Editing a nanobody against a ribosomal subunit interface protein

The target is a ribosomal subunit interface protein from unclassified Bacteroidota, possibly a single domain of it: MKVDIQSIHFDADKKLLAFISEKLEKVNTFHTGIKSADVYLRIEKDAEKENKAVEVKLNMNGIDVFAKEHSSTFEAATDLVLDKVVAQVKKHKEKLQAKSS

The starting nanobody, numbered sequentially along its chain, is: QVQLVESGGGSAQPGGSLRLSCAVSGSYPGILSYGWFRQAPGKQRELVARITDADGTANYADSVKGRFTISRDNGWNTVYLQSNSLKPEDSAVYYCNVWVLPLSPNIFRLYWGQGTQVTVSS

Predicted complex (target, then binder):
């Protein structure tokens, strides 16, 4: 799995990057067929609360799975967004098995 | 452009040792962390060991704690996995990875090696 993490218009802390990298590696360990992941970190300066945004795009053999979440911390937003993309991955695999078995 | 080359794999007897090496080459300003993973036939790829450059902290999978040691070479950008007290269940393709600090300060990228086979006879 190819992975890029981008912090948009800010410098992400190394501990945060390590946290996100470990979560992405666990997703790859448990959910095969992911070719690449692109992660975007933003601080939404016009928001008063929960202004840490994490977007994840997964490429899976010709489809893209996408989610975005916000929280007061990037770590919490990462957990939320990864739950969303994993759910979409599972739903996609169930549809493929139902059609092509 | 970053390339990883694993070496040091091969055959061992139970209780033996192998030292795996991963050489990191190319153009990059620095490395955030090194990792060793392994994948046996019919199994999922699993983390074996990780070392972060920020504080030098090493983390190990429970299955290898006390037997495997991750380390790095200052100045040559090489990470090692010293694999002692080898068991048949350690047989797998071993992959190194690195998270690279890019020339652009806002993009962090994961690179994988091609893998090296470790086979422990029963």

Every structure and binding outcome here is a computed prediction, and nothing has been measured.

1. The reference, meaning the best design so far, begins as the starting nanobody. Its Arg50 in CDR2 lies against target Glu22 and forms a salt bridge with Glu25, while its Asn106 in CDR3 hydrogen-bonds backbone to backbone with target Ser7. What does R50F+N106H do? Predicted binding is essentially unchanged, and the reference stays. Phe50 still touches Glu22 but loses the bridge, His106 keeps the backbone bond and adds a hydrogen bond to target Asp11, and binder Arg109 comes near the like charge of target Lys2. Gains and losses may cancel.

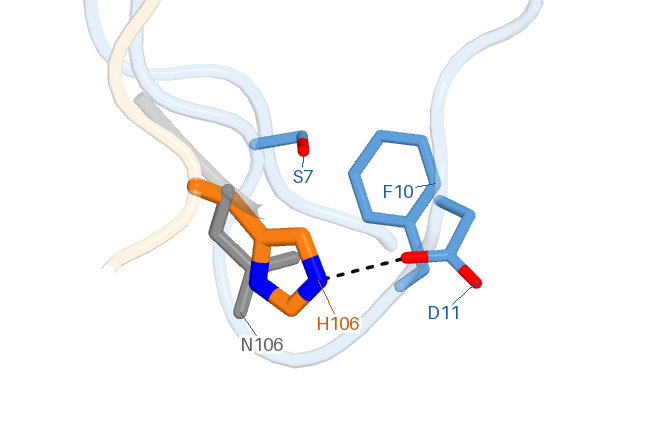
N106H near target Ser7, Phe10 and Asp11, with the old side chain gray, the new one orange and target residues blue. Each close-up shows one of several predicted models, with close polar atoms joined by dashes; the text counts only contacts that most of the models share.

2. How does R109K fare, given that this CDR3 arginine rests on target Asp4 and forms a salt bridge with it? The variant is expected to be a weaker binder and is dropped. It has no reliable modelled pose. Lysine keeps the charge, so arginine's broad, multiply hydrogen-bonding tip may be what matters.

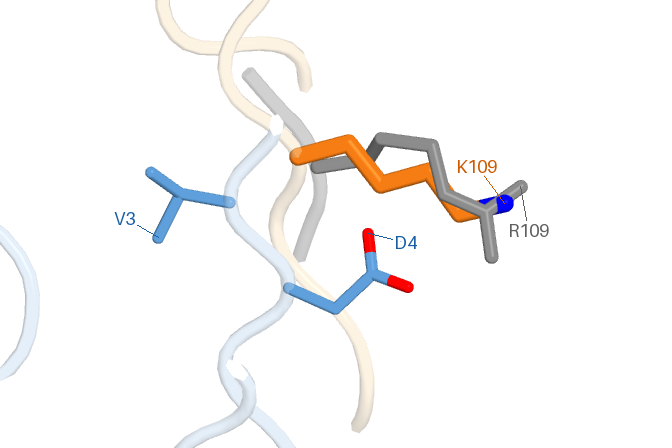
R109K beside target Val3 and Asp4.

3. Phe108 in CDR3 pairs its backbone with target Ile5 and leans on Leu17. What follows from F108K? Predicted binding is reduced, so the edit is discarded. The binder cannot be placed with confidence, plausibly because a charge is costly among these hydrophobic neighbours.

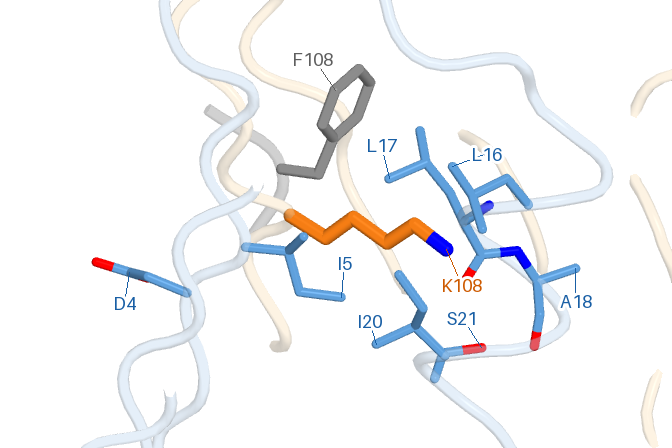
F108K, overlaid on the earlier design's pose, near target Ile5, Leu17 and Ser21.

4. Next to that phenylalanine, binder Ile107 contacts target Gln6. What happens with I107R+F108L? Predicted binding is improved, and this becomes the reference. Arg107 forms a salt bridge with target Asp4, while Leu108 touches Ile5 and pairs its backbone with Val3. Binder Asn106, Leu110 and Trp112 lose their hydrogen bonds to the target backbone, suggesting that the loop shifts. Both the added charge pair and the smaller hydrophobe could help, but their effects cannot be separated.

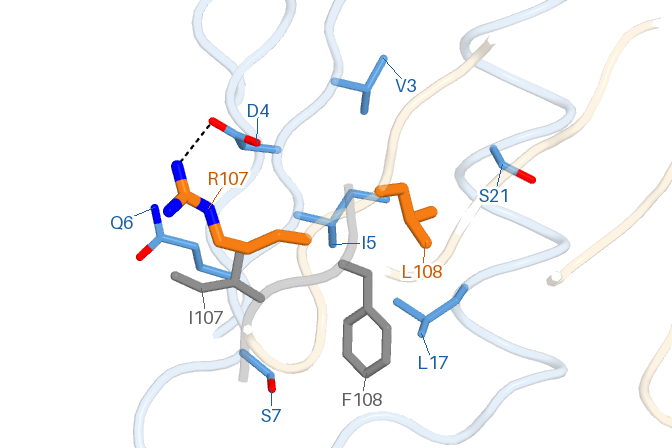
I107R+F108L along target Val3, Asp4, Ile5 and Gln6.

5. Does D55G matter, at a CDR2 aspartate with no lasting target contact? Predicted binding stays about level, and the edit is not kept. Glycine makes no stable contact either, so this side chain seems dispensable.

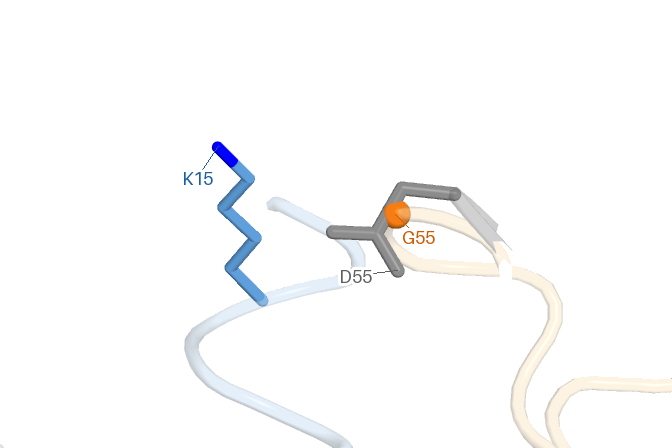
D55G near target Lys15.

6. Binder Leu108 now sits against target Ile5, its backbone bonded to Val3. What is the effect of L108Y? The design is expected to be a much weaker binder, and leucine stays. No dependable pose emerges. Since phenylalanine was accommodated in the starting design and lysine fared poorly, the likely problem is a polar group in a greasy site, perhaps along with extra length.

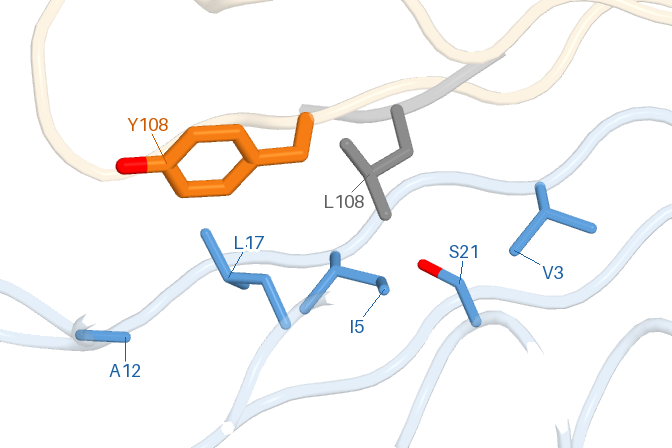
L108Y among target Val3, Ile5, Leu17 and Ser21.

7. What about W99S, where the CDR3 tryptophan covers target Val3, Ser21 and Glu25 and hydrogen-bonds to that glutamate? Predicted binding is greatly reduced, and the edit is rejected. The complex is no longer confidently modelled. Serine is probably far too small to replace a ring system spanning the target's strand and helix.

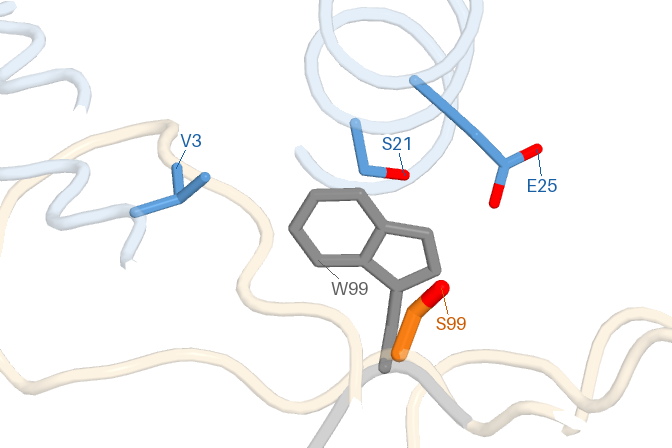
W99S, superimposed on the earlier design's pose, with target Val3, Ser21 and Glu25.

8. Binder Arg50 touches target Glu22 and bridges to Glu25, and binder Arg107 bridges to target Asp4. How does R50F+R107Y compare with the reference? A much weaker binder is expected, so neither edit is retained. The pose is uncertain, and losing two salt bridges at once is a plausible cause. R50F was tolerated in trial 1, but in a different setting, so the blame cannot be assigned to one edit.

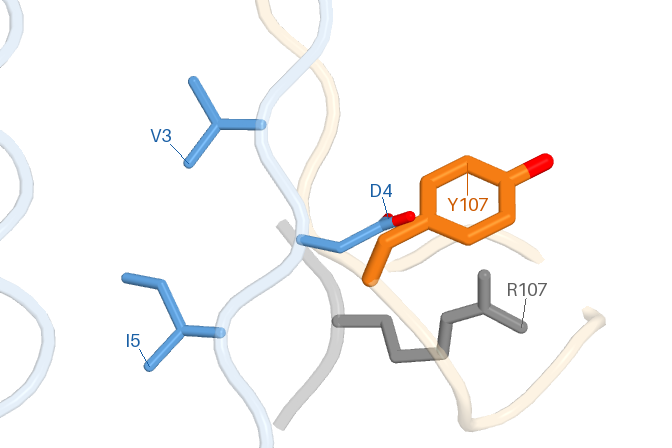
R107Y, placed on the earlier design's pose, beside target Val3, Asp4 and Ile5.

9. Leu101 in CDR3 only grazes target Lys14 and Leu17. What does L101F bring? Predicted binding is improved, making this the new reference. Phe101 settles against both residues, and binder Asn106 and Leu110 regain their backbone bonds with target Ser7 and Val3. The larger ring probably fills a gap and steadies the loop.

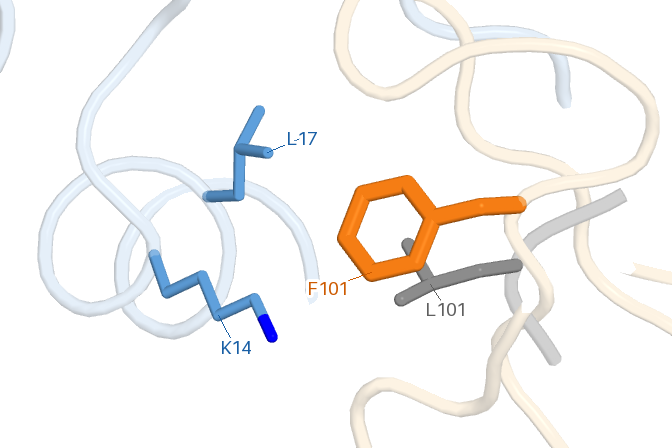
L101F next to target Lys14 and Leu17.

10. Asp53 in CDR2 has no persistent contact with the target. What comes of D53A? The variant is expected to be a weaker binder and is set aside. Ala53 makes no steady contact either, but binder Leu32 loses its hold on target Lys14. The aspartate may help position nearby loops or attract that lysine from a distance.

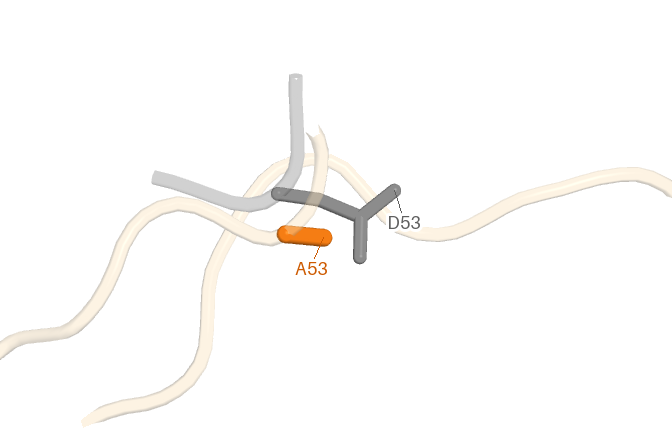
D53A, with no target residue close enough to show.

11. Binder Ala58, also in CDR2, likewise lacks a regular target contact. How does A58T turn out? Predicted binding is effectively unchanged, and the reference stands. Threonine gains no contact, consistent with a position outside the interface.

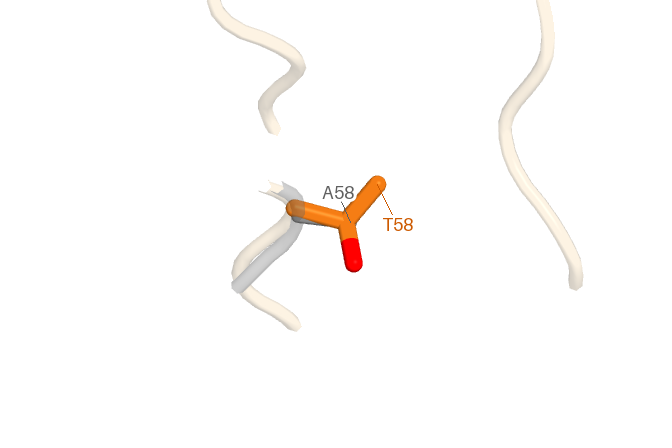
A58T, with no target residue in close range.

12. In the current reference, binder Trp99 contacts target Val3, Ile5, Ser21, Leu24 and Glu25, with a hydrogen bond to the last. What does W99T do? Predicted binding is sharply reduced, so tryptophan remains. There is no trustworthy pose. Threonine offers a methyl group more than serine, but presumably still leaves most of the space empty.

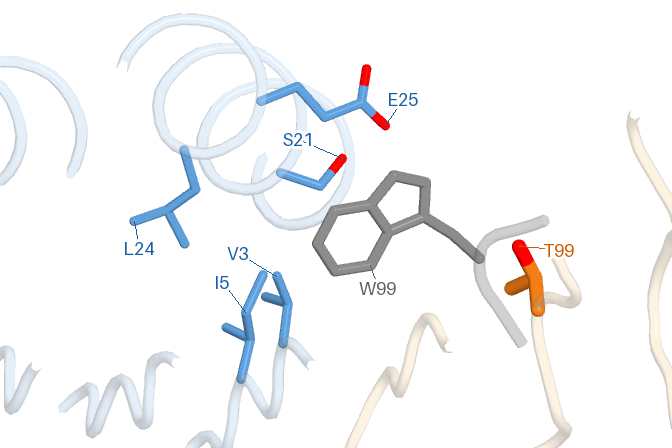
W99T facing target Val3, Ile5, Ser21, Leu24 and Glu25.

13. What is the result of Y34M, at a CDR1 tyrosine that makes no consistent target contact? This design is expected to be a stronger binder and takes over as the reference. Met34 has no steady contact itself, but binder Asp53 gains a salt bridge with target Lys14, and binder Ala54 touches that lysine while Phe101 lets go of it. The benefit looks indirect, perhaps from letting CDR2 settle nearer the target.

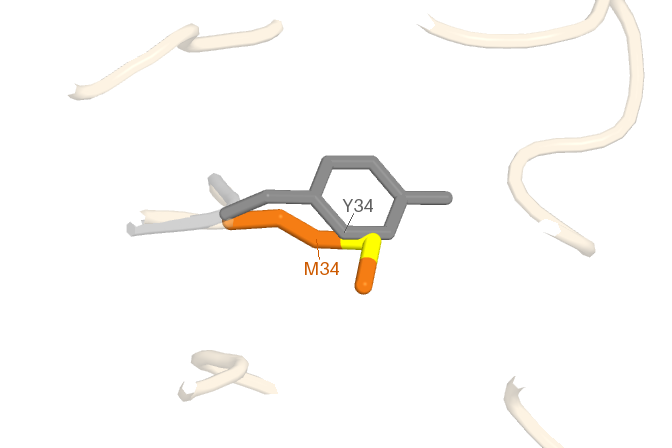
Y34M, with no target residue near enough to draw.

14. Leu32 in CDR1 nestles against target Lys14, Leu17 and Ala18. How does L32F perform? Predicted binding is reduced, and leucine is kept. Phe32 touches the same residues, so the contacts do not explain the loss. A rigid ring may simply fit this helix surface less well.

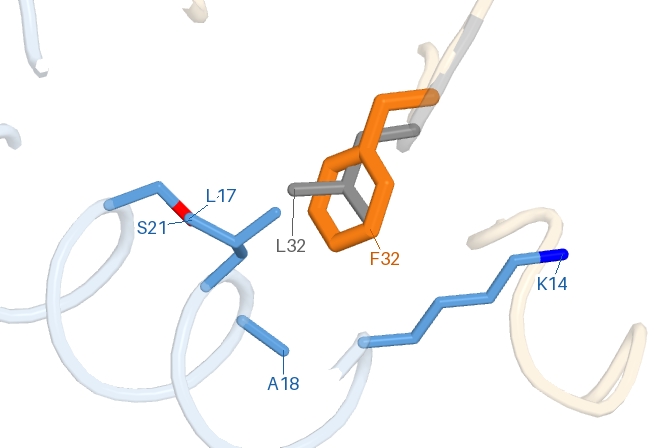
L32F against target Lys14, Leu17 and Ala18.

15. Binder Trp99 still lies across target Val3, Ile5, Ser21 and Glu25, hydrogen-bonded to the glutamate. What happens with W99H? The result is expected to be a far weaker binder and is not adopted. Its placement on the target is unresolved. Histidine is aromatic and can donate a hydrogen bond, so, together with serine and threonine, it suggests that tryptophan's large nonpolar surface is needed.

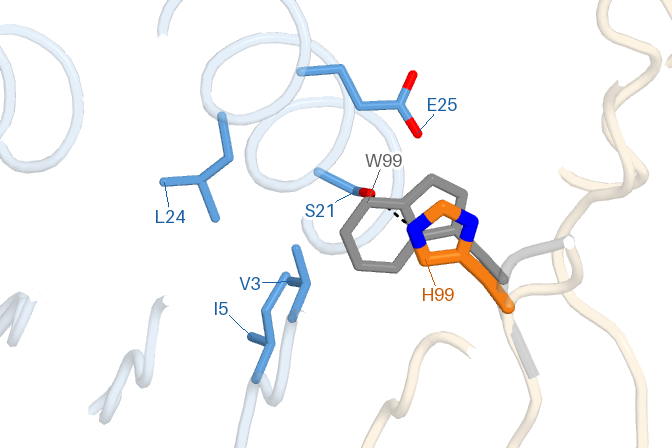
W99H among target Val3, Ile5, Ser21, Leu24 and Glu25.

16. Val100 in CDR3 has no sustained contact with the target. Does V100L change anything? Predicted binding is improved, and the edit enters the reference. Leu100 gains no contact, leaving the cause unclear. It might support the loop between binder Trp99 and Phe101.

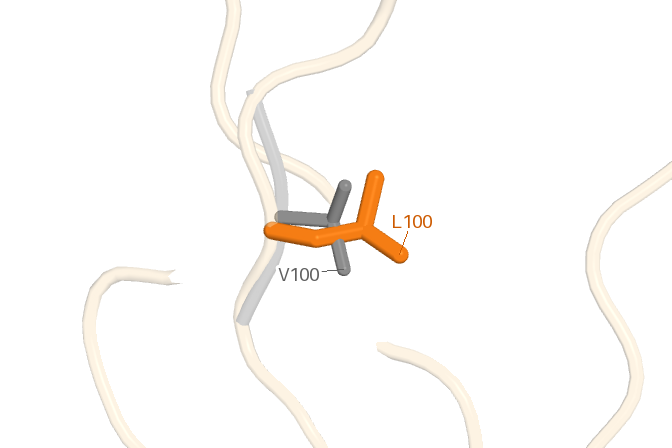
V100L, with no target residue close by to display.

17. With Leu100 in place, binder Leu32 still meets target Lys14, Leu17 and Ala18. What does L32F do in this setting? Again a weaker binder is expected, and the edit is left out. Phe32 keeps those neighbours, and the backbone of binder Asn106 gains a hydrogen bond to target Ser7. The contacts offer no explanation, but the repeat supports a preference for leucine's shape.

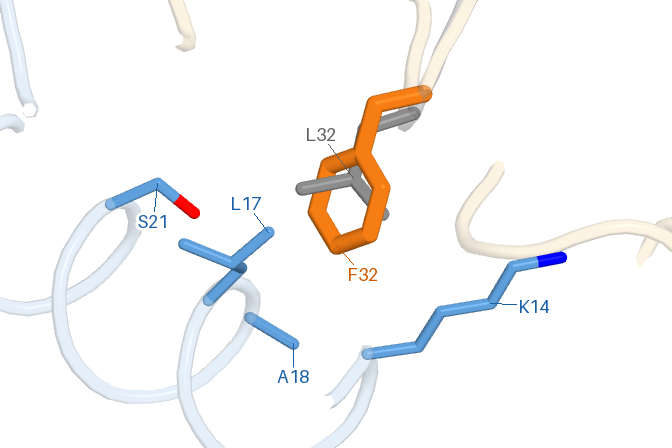
L32F near target Lys14, Leu17, Ala18 and Ser21.

18. Binder Asp53 now forms a salt bridge with target Lys14. What follows from D53Y? Predicted binding is reduced, and the reference holds. Tyr53 finds no stable contact, and binder Ala54 also parts from Lys14. Taken with the alanine result, this suggests that a negative charge here helps organize the contacts around that lysine.

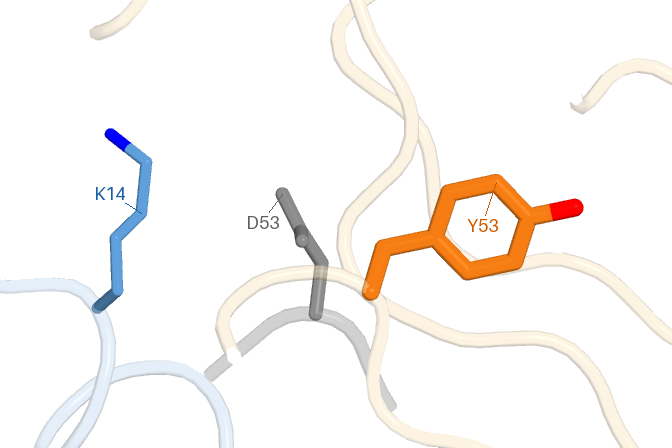
D53Y near target Lys14.

The best design overall is the one from trial 16, which carries Y34M+V100L+L101F+I107R+F108L. It has a confidently modelled interface and is expected to be a much stronger binder than the starting nanobody.

Its sequence is: QVQLVESGGGSAQPGGSLRLSCAVSGSYPGILSMGWFRQAPGKQRELVARITDADGTANYADSVKGRFTISRDNGWNTVYLQSNSLKPEDSAVYYCNVWLFPLSPNRLRLYWGQGTQVTVSS

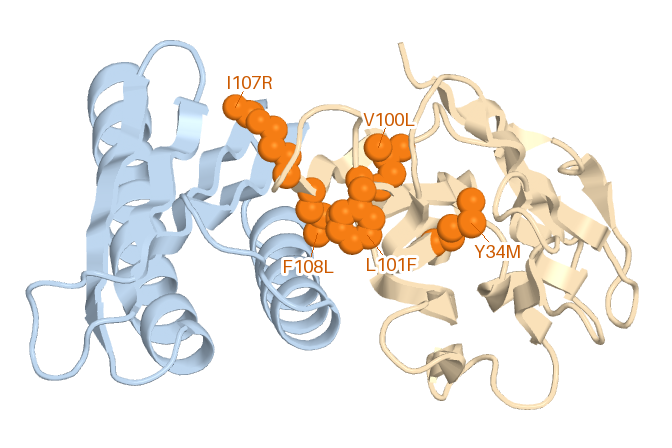
The final complex, with the target pale blue, the binder pale orange and side chains that differ from the start as orange spheres.

The predictions favor a binder that grips the target's edge strand and the helix beside it. Binder Asn106, Leu108 and Leu110 pair their backbones with target Ser7, Ile5 and Val3. Position 99 needs tryptophan's bulk between strand and helix, with a hydrogen bond to target Glu25. Around target Leu17, the preferred binder side chains are hydrophobic: leucine at 32 and 108, and phenylalanine at 101.

Complementary charges complete the modelled interface, with binder Arg107 and Arg109 at target Asp4, binder Arg50 at target Glu22 and Glu25, and binder Asp53 at target Lys14. Binder Met34 and Leu100 are favored without steadily touching the target. The predictions argue against smaller residues at binder position 99, polar or charged ends at 108, lysine at 109, phenylalanine at 32, losing the aspartate at 53, and removing the arginines at 50 and 107 together.